# Editing a nanobody against quinol monooxygenase YgiN

The target was quinol monooxygenase YgiN from Actinomycetota: MYAVLGVWEMDPARDEAQQSALEGIVAGVSQLPGLVKGYWSDYEDPGRSHTFIVFSDRDAAVAFADNVRGNAENQTRSGVRNISLDIVAVKATT

The starting nanobody, numbered sequentially along its chain, was: QVQLQESGGGLVQAGGSLRLSCAASGRTFSSLNMGWFRQAPGKEREFVTAIDAAAIFTNYADSVKGRFTISRDNAKNTAYLQMNSLKPEDTAVYYCAGIGYRDGYNGKKKYYWGQGTQVTVSS

A model of the two together, with the target as the first chain:
Amino acid sequence: MYAVLGVWEMDPARDEAQQSALEGIVAGVSQLPGLVKGYWSDYEDPGRSHTFIVFSDRDAAVAFADNVRGNAENQTRSGVRNISLDIVAVKATT
Amino acid sequence: QVQLQESGGGLVQAGGSLRLSCAASGRTFSSLNMGWFRQAPGKEREFVTAIDAAAIFTNYADSVKGRFTISRDNAKNTAYLQMNSLKPEDTAVYYCAGIGYRDGYNGKKKYYWGQGTQVTVSS
């Protein structure tokens, strides 16, 4: 399994709109080919979040990451900025 | 609630470009996934493209990949469809769609549809 690990910055003035959008984001990701599990987490600092999205294979993780990277301008217009995006191999789970 | 209004349709020659706009009324635009669908004469409405509420990722139908680009601007409550390298097969009524995951009865998801805008591509 492979995961896409993201760190995100969001405009704190738009936190409520971002929180209300979460179900739609989760639903969209849940339909992606090869999805296994996703974790959406907030840092204690306002406007910063962490995502860990697990895929069945590397090609699925790469396709998702490439899609995300291609949307930087749309993300900016939506008040979201990707700070980092990494593809990692999942070596163990519980 | 949200109301959607498309604009930018028209007649264009094959190989040409058009940009469609979908203006939303309401403060809930930033919570909607946005998409475009189209319906050609005698065919069922088909998916064209979608973008999630935070614009993290986009989806495209295979028939439009590389030619069409969806975008959104939450500050302007507007979604866009840039259509390049248009073909006669792209002739259809184009519909803007929004999905509100907490807007429906008992918190269920709700689809919002625009009225449609005609795109005609002459050969």
């Amino acid at each position: 399994m492979y995961a896409v690990l993201g760190v995100w910055e969001m405009d704190p003035a738009r936190d409520e709109a971002q929180q209300s959008a979460l179900e739609g984001i989760v639903a969209g990701v849940s339909q992606l080919p090869g999805l296994v599990k996703g974790y959406w987490s907030d840092y204690e600092d306002p406007g910063r979040s962490h995502t860990f999205i697990v895929f069945s294979d590397r090609d699925a993780a790469v396709a998702f990451a490439d899609n995300v990277r291609g949307n930087a301008e749309n993300q900016t217009r939506s008040g979201v900025r990707n700070i980092s995006l990494d593809i990692v191999a999942v070596k163990a789970t519980t | 609630q949200v109301q959607l209004q498309e604009s930018g349709g028209g007649l264009v020659q094959a190989g040409g470009s058009l940009r469609l706009s979908c203006a939303a009324s309401g403060r809930t635009f930033s919570s909607l996934n946005m998409g475009w669908f189209r319906q050609a004469p005698g065919k069922e409405r088909e998916f064209v493209t979608a973008i999630d509420a935070a614009a993290i990722f986009t989806n495209y139908a295979d028939s439009v990949k590389g030619r069409f680009t969806i975008s959104r601007d939450n500050a302007k409550n507007t979604a866009y469809l840039q259509m390049n390298s248009l073909k006669p097969e792209d002739t259809a009524v184009y519909y803007c769609a929004g999905i509100g995951y907490r807007d429906g009865y008992n918190g269920k998801k709700k689809y919002y549809w625009g009225q449609g805008t005609q795109v005609t591509v002459s050969s």

All structures and binding outcomes here were predicted by computation rather than measured.

## Trial 1: I56->V

With I56->V in place, the nanobody was predicted to engage the target better than the starting design did. In CDR2, isoleucine had touched target W8, I25 and V68, with a backbone hydrogen bond to Q75. Valine kept only W8 and I25, so the contacts did not explain the gain. This variant became the template, the best design so far and the base for further edits.

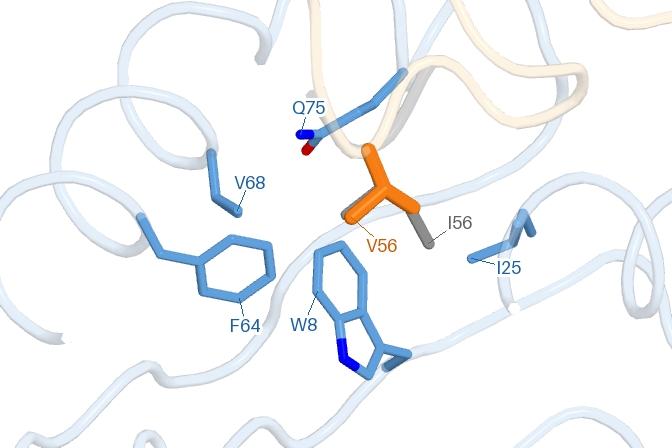
I56->V, with the old side chain in gray, the new one in orange, and target W8, I25, F64, V68 and Q75 in blue. Each close-up shows one of several predicted models, with close polar atoms joined by dashes; the text follows the consensus of the predictions, so the two can differ.

## Trial 2: S30->E

The S30->E variant showed reduced predicted binding. This CDR1 serine had grazed target A17 and A21, while glutamate rested against A17 and formed a salt bridge with R14. Elsewhere, binder R102 lost contact with target S20. The new ion pair may not have repaid the cost of stripping water from a carboxylate. S30 stayed.

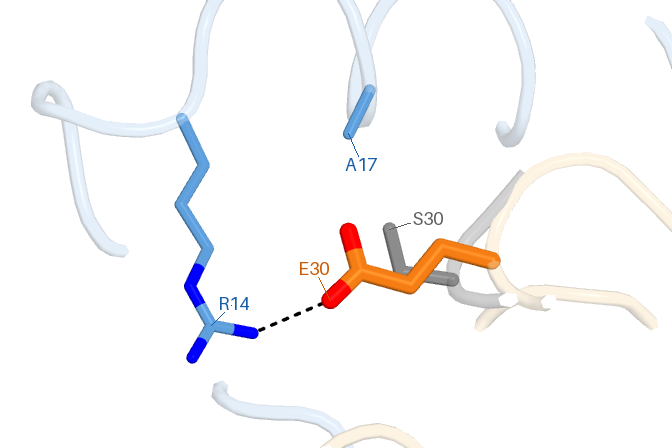
S30->E beside target R14 and A17.

## Trial 3: D103->F

The binder was changed by D103->F, and modelled binding was impaired. The CDR3 aspartate had no steady partner. Phenylalanine settled against target E23, but binder R102 lost its salt bridge to that residue and its contact with target S20, plausibly a poor exchange. The edit was dropped.

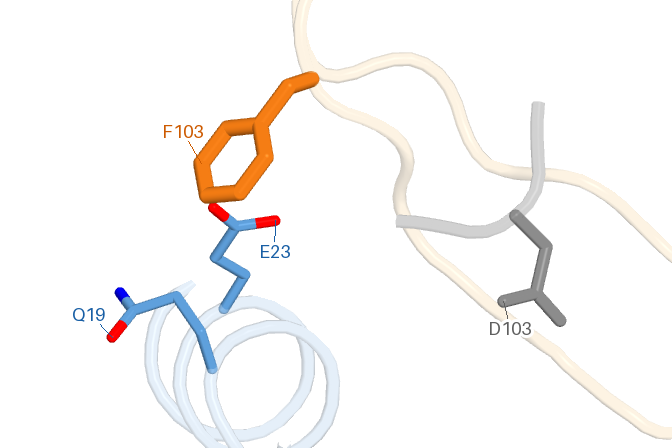
D103->F near target Q19 and E23, with the old binder overlaid on the new pose.

## Trial 4: G100->R + Y101->G

In the prediction, the G100->R + Y101->G variant looked like a far worse binder than the template. In CDR3, G100 had skimmed target S20, and Y101 had covered target E23, G24 and A27. The variant could not be placed reliably. Losing the ring was a plausible cause, but this trial could not separate the edits, and both were discarded.

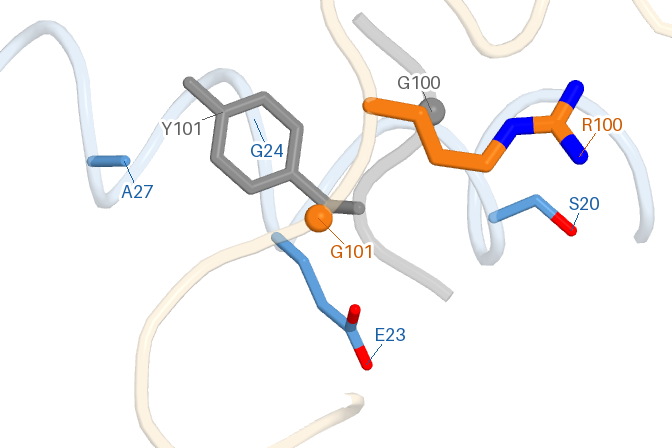
G100->R + Y101->G with target S20, E23, G24 and A27.

## Trial 5: D52->W + A53->L

With D52->W + A53->L, the computed interaction suffered badly. In CDR2, D52 had lain against target I25, and A53 against target A21. No dependable binding mode emerged, perhaps because one or both larger side chains lacked room against that helix. The template stood.

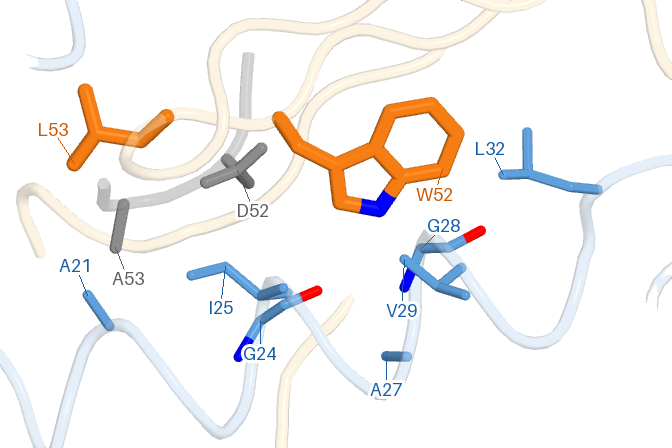
D52->W + A53->L with target A21, G24, I25, A27, G28, V29 and L32.

## Trial 6: Y101->K

With Y101->K in place, predicted engagement was far worse than the template's. Lysine might in principle have paired with target E23, but no convincing complex formed. Together with trial 4, this suggested that the helix surface at target E23, G24 and A27 needed a broad ring lying across it. Y101 was retained.

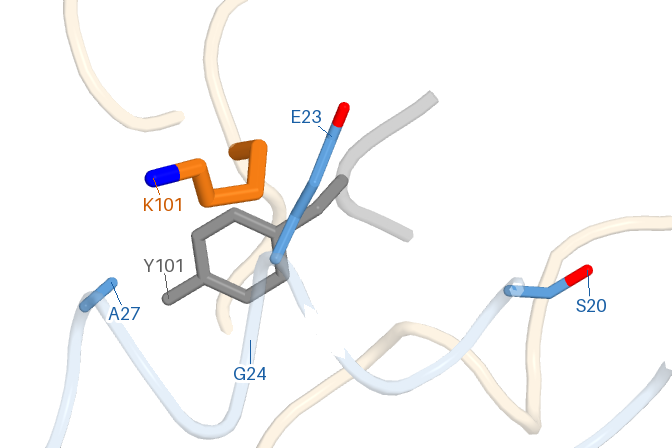
Y101->K beside target S20, E23, G24 and A27.

## Trial 7: V56->T

The V56->T variant showed sharply reduced predicted binding, and its position on the target was uncertain. Threonine has nearly valine's shape but swaps a methyl for a hydroxyl. The likely penalty was burying that polar group against nonpolar target W8 and I25, where valine had sat. V56 stayed.

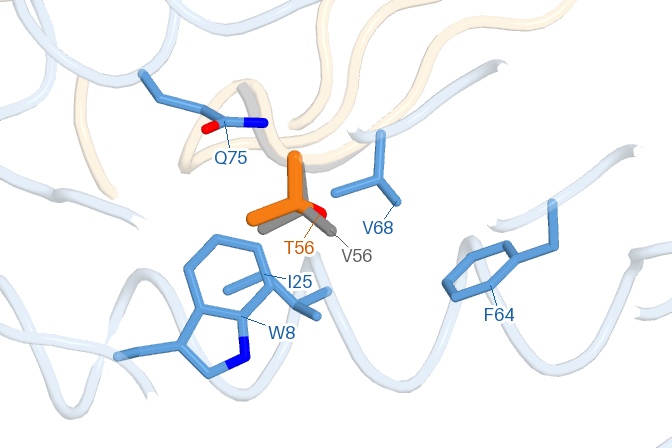
V56->T among target W8, I25, F64, V68 and Q75.

## Trial 8: G100->R + D103->F

The binder received G100->R + D103->F, with no appreciable net effect on computed binding. Arginine, like glycine, only brushed target S20. F103 met target E23 and V26, and binder R102 again lost its salt bridge. Since D103->F alone had hurt, arginine apparently compensated, though the contacts did not show how. Neither edit was carried forward.

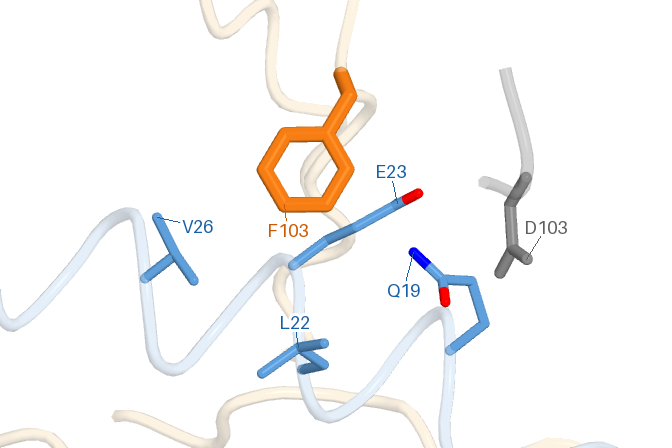
D103->F near target Q19, L22, E23 and V26, with the old binder overlaid on the new pose.

## Trial 9: F57->W + T58->S

As modelled, the F57->W + T58->S variant looked like a much worse binder than the template. In CDR2, F57 had contacted target L32, F64 and N67, whereas tryptophan kept only F64. Serine preserved T58's hydrogen bonds to target N67 and added one to N71. A poorly fitting indole or the lost threonine methyl could have been responsible. Both edits were dropped.

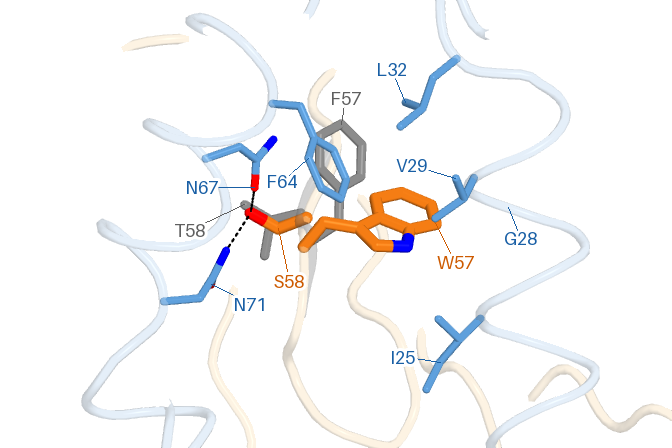
F57->W + T58->S with target I25, G28, V29, L32, F64, N67 and N71.

## Trial 10: A53->G

The predicted interaction benefited from A53->G. Alanine had pressed on target A21, while glycine only grazed A21 and S78. Binder S30 gained hydrogen bonds to target S20 and the A17 backbone, although framework N74 lost its backbone bond to target R77. Removing the methyl may have let the loops settle against the helix, consistent with the crowding suspected in trial 5. This became the template.

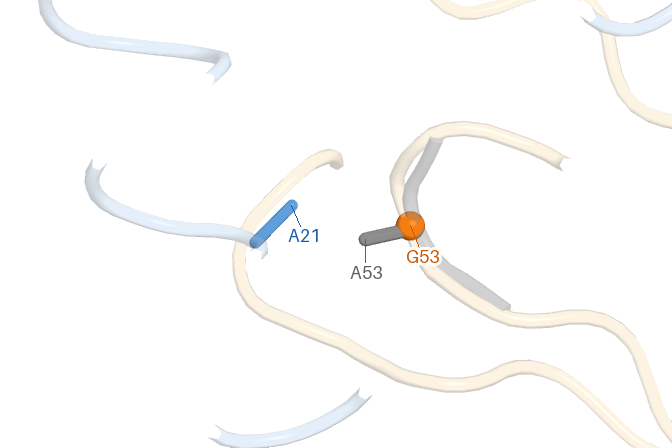
A53->G beside target A21.

## Trial 11: V56->A

With V56->A in place, the target was predicted to be engaged less well than by the template. Alanine kept the backbone hydrogen bond that valine now made to target Q75, but no longer reached W8 or I25. Neighboring binder A55 also lost its hold on target Q75. A lone methyl seemed too small for this hydrophobic patch, and V56 remained.

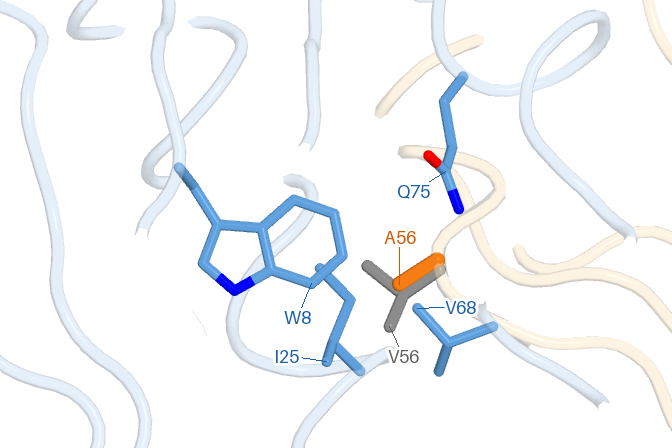
V56->A with target W8, I25, V68 and Q75.

## Trial 12: A55->L + Y105->T

The binder was changed by A55->L + Y105->T, and a large predicted impairment followed. A55 in CDR2 had nestled against target N74 and Q75, while Y105 in CDR3 had no consistent contact. The variant gave no trustworthy complex. Leucine may have crowded the interface, or threonine may have disturbed CDR3. Neither was kept.

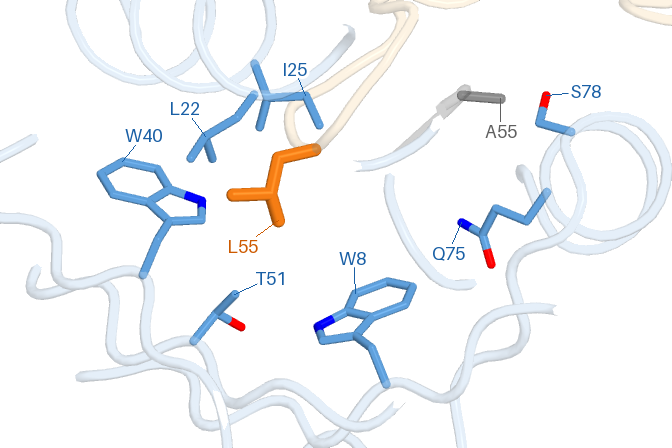
A55->L overlaid on the earlier pose, with target W8, L22, I25, W40, T51, Q75 and S78.

## Trial 13: A54->L + G100->R

The A54->L + G100->R variant was predicted to be a better binder than the template. A54 in CDR2 had made only glancing contacts, whereas leucine fitted against target Q18, A21, I25 and V80. R100 had no steady partner, and binder S30 and A55 lost some contacts. Filling a largely nonpolar hollow was the likeliest explanation, but leucine was never tested alone. Both edits entered the template.

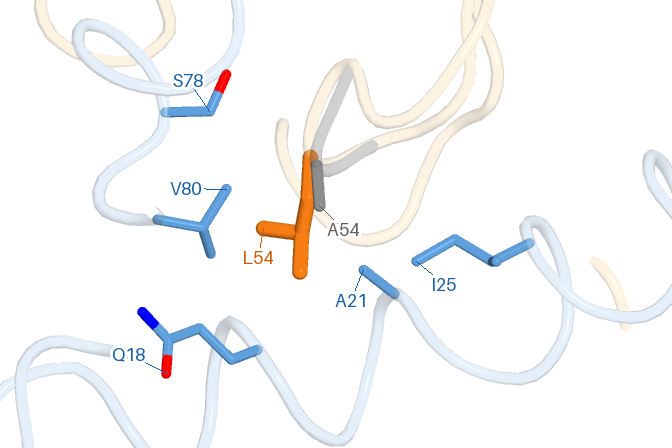
A54->L among target Q18, A21, I25, S78 and V80.

## Trial 14: L54->R

With L54->R, the modelled interaction suffered severely, and no reliable arrangement was found. Leucine's place among target A21, I25 and V80 probably could not accommodate a longer side chain carrying a charge. L54 stayed.

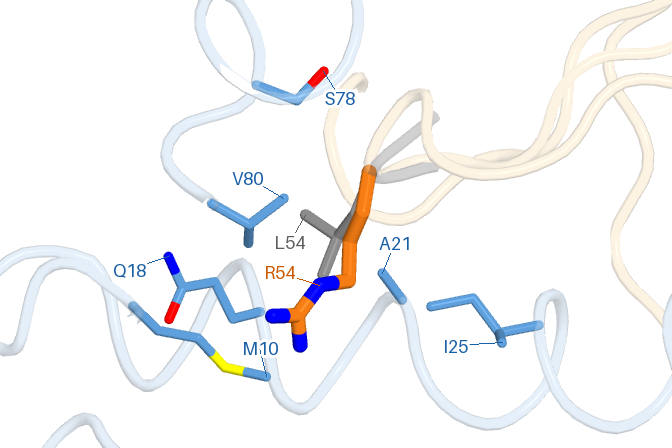
L54->R overlaid on the earlier pose, with target M10, Q18, A21, I25, S78 and V80.

## Trial 15: F57->Y + G104->H

With F57->Y + G104->H in place, predicted engagement was better than the template's. Tyrosine kept phenylalanine's contacts with target L32, F64 and N67 but lost G28 and V29. In CDR3, G104 had hardly reached target E23; histidine hydrogen-bonded to it through both backbone and side chain, and lay against target V26 and A27. Binder S30 and V56 also gained contacts. Histidine's added grip looked useful, though neither edit was isolated. Both were carried forward.

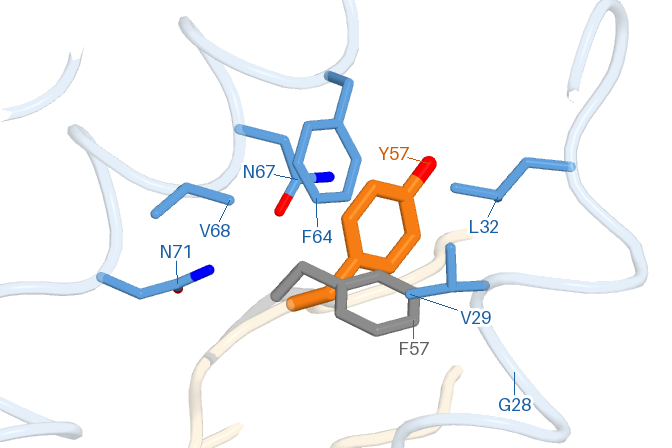
F57->Y with target G28, V29, L32, F64, N67, V68 and N71.

## Trial 16: R102->K

The R102->K variant showed essentially unchanged predicted binding. By now this CDR3 arginine only brushed target E23, and lysine did likewise, so there was apparently little to lose in a swap that preserved the charge. The template kept R102.

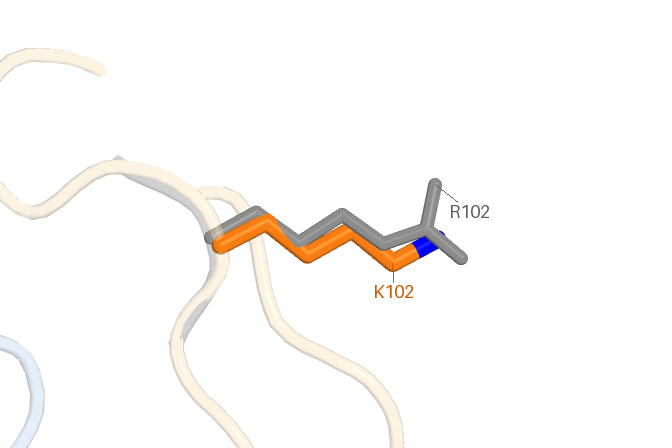
R102->K, with no target residue close enough to be drawn.

## Trial 17: N33->S

The binder received N33->S, and computed binding was impaired. In CDR1, asparagine had rested on target G24 and hydrogen-bonded to its backbone. Serine, probably too short, lost that bond and scarcely touched the residue. Binder S30 also lost its hydrogen bonds to target A17 and S20. N33 stayed.

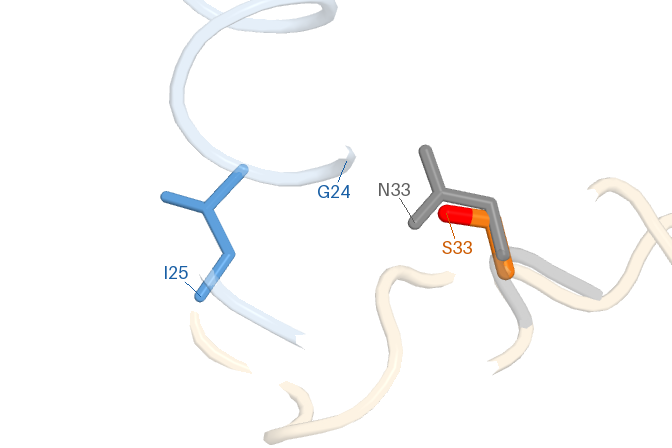
N33->S beside target G24 and I25.

## What this target wants from a binder

The best design came from trial 15 and was predicted to bind far better than the start. It carried A53->G + A54->L + I56->V + F57->Y + G100->R + G104->H: QVQLQESGGGLVQAGGSLRLSCAASGRTFSSLNMGWFRQAPGKEREFVTAIDGLAVYTNYADSVKGRFTISRDNAKNTAYLQMNSLKPEDTAVYYCAGIRYRDHYNGKKKYYWGQGTQVTVSS

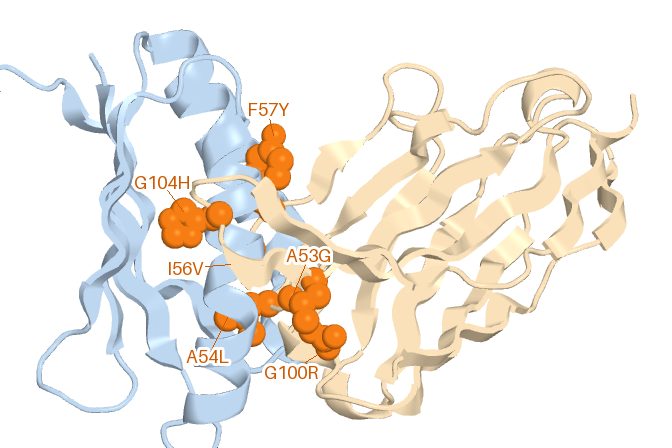
The final complex, with the target pale blue, the binder pale orange and side chains that differ from the start as orange spheres.

The predictions favored an interface centered on a closely sized, mostly hydrophobic CDR2. That meant glycine at 53, leucine at 54 against target A21, I25 and V80, valine at 56 against target W8, and tyrosine or phenylalanine at 57 against target L32 and F64. Hydrogen bonds from binder A55, T58 and the framework backbone held the target helix bearing N67, N71, N74 and Q75.

Along target A17 to A27, the favored design used S30 and N33 for hydrogen bonds, Y101 as a flat cover, and H104 as a polar ring beside target E23. Binder position 102 accepted arginine or lysine. Its L54, Y57, R100 and H104 arrived in pairs, so their individual contributions remained uncertain.

The predictions disfavored arginine at binder position 54, a polar or undersized residue at 56, losing the ring at 101, shortening 33, glutamate at 30 and phenylalanine alone at 103. Added bulk at 52, 53 or 55 and tryptophan at 57 also looked worth avoiding, though that evidence came only from paired edits.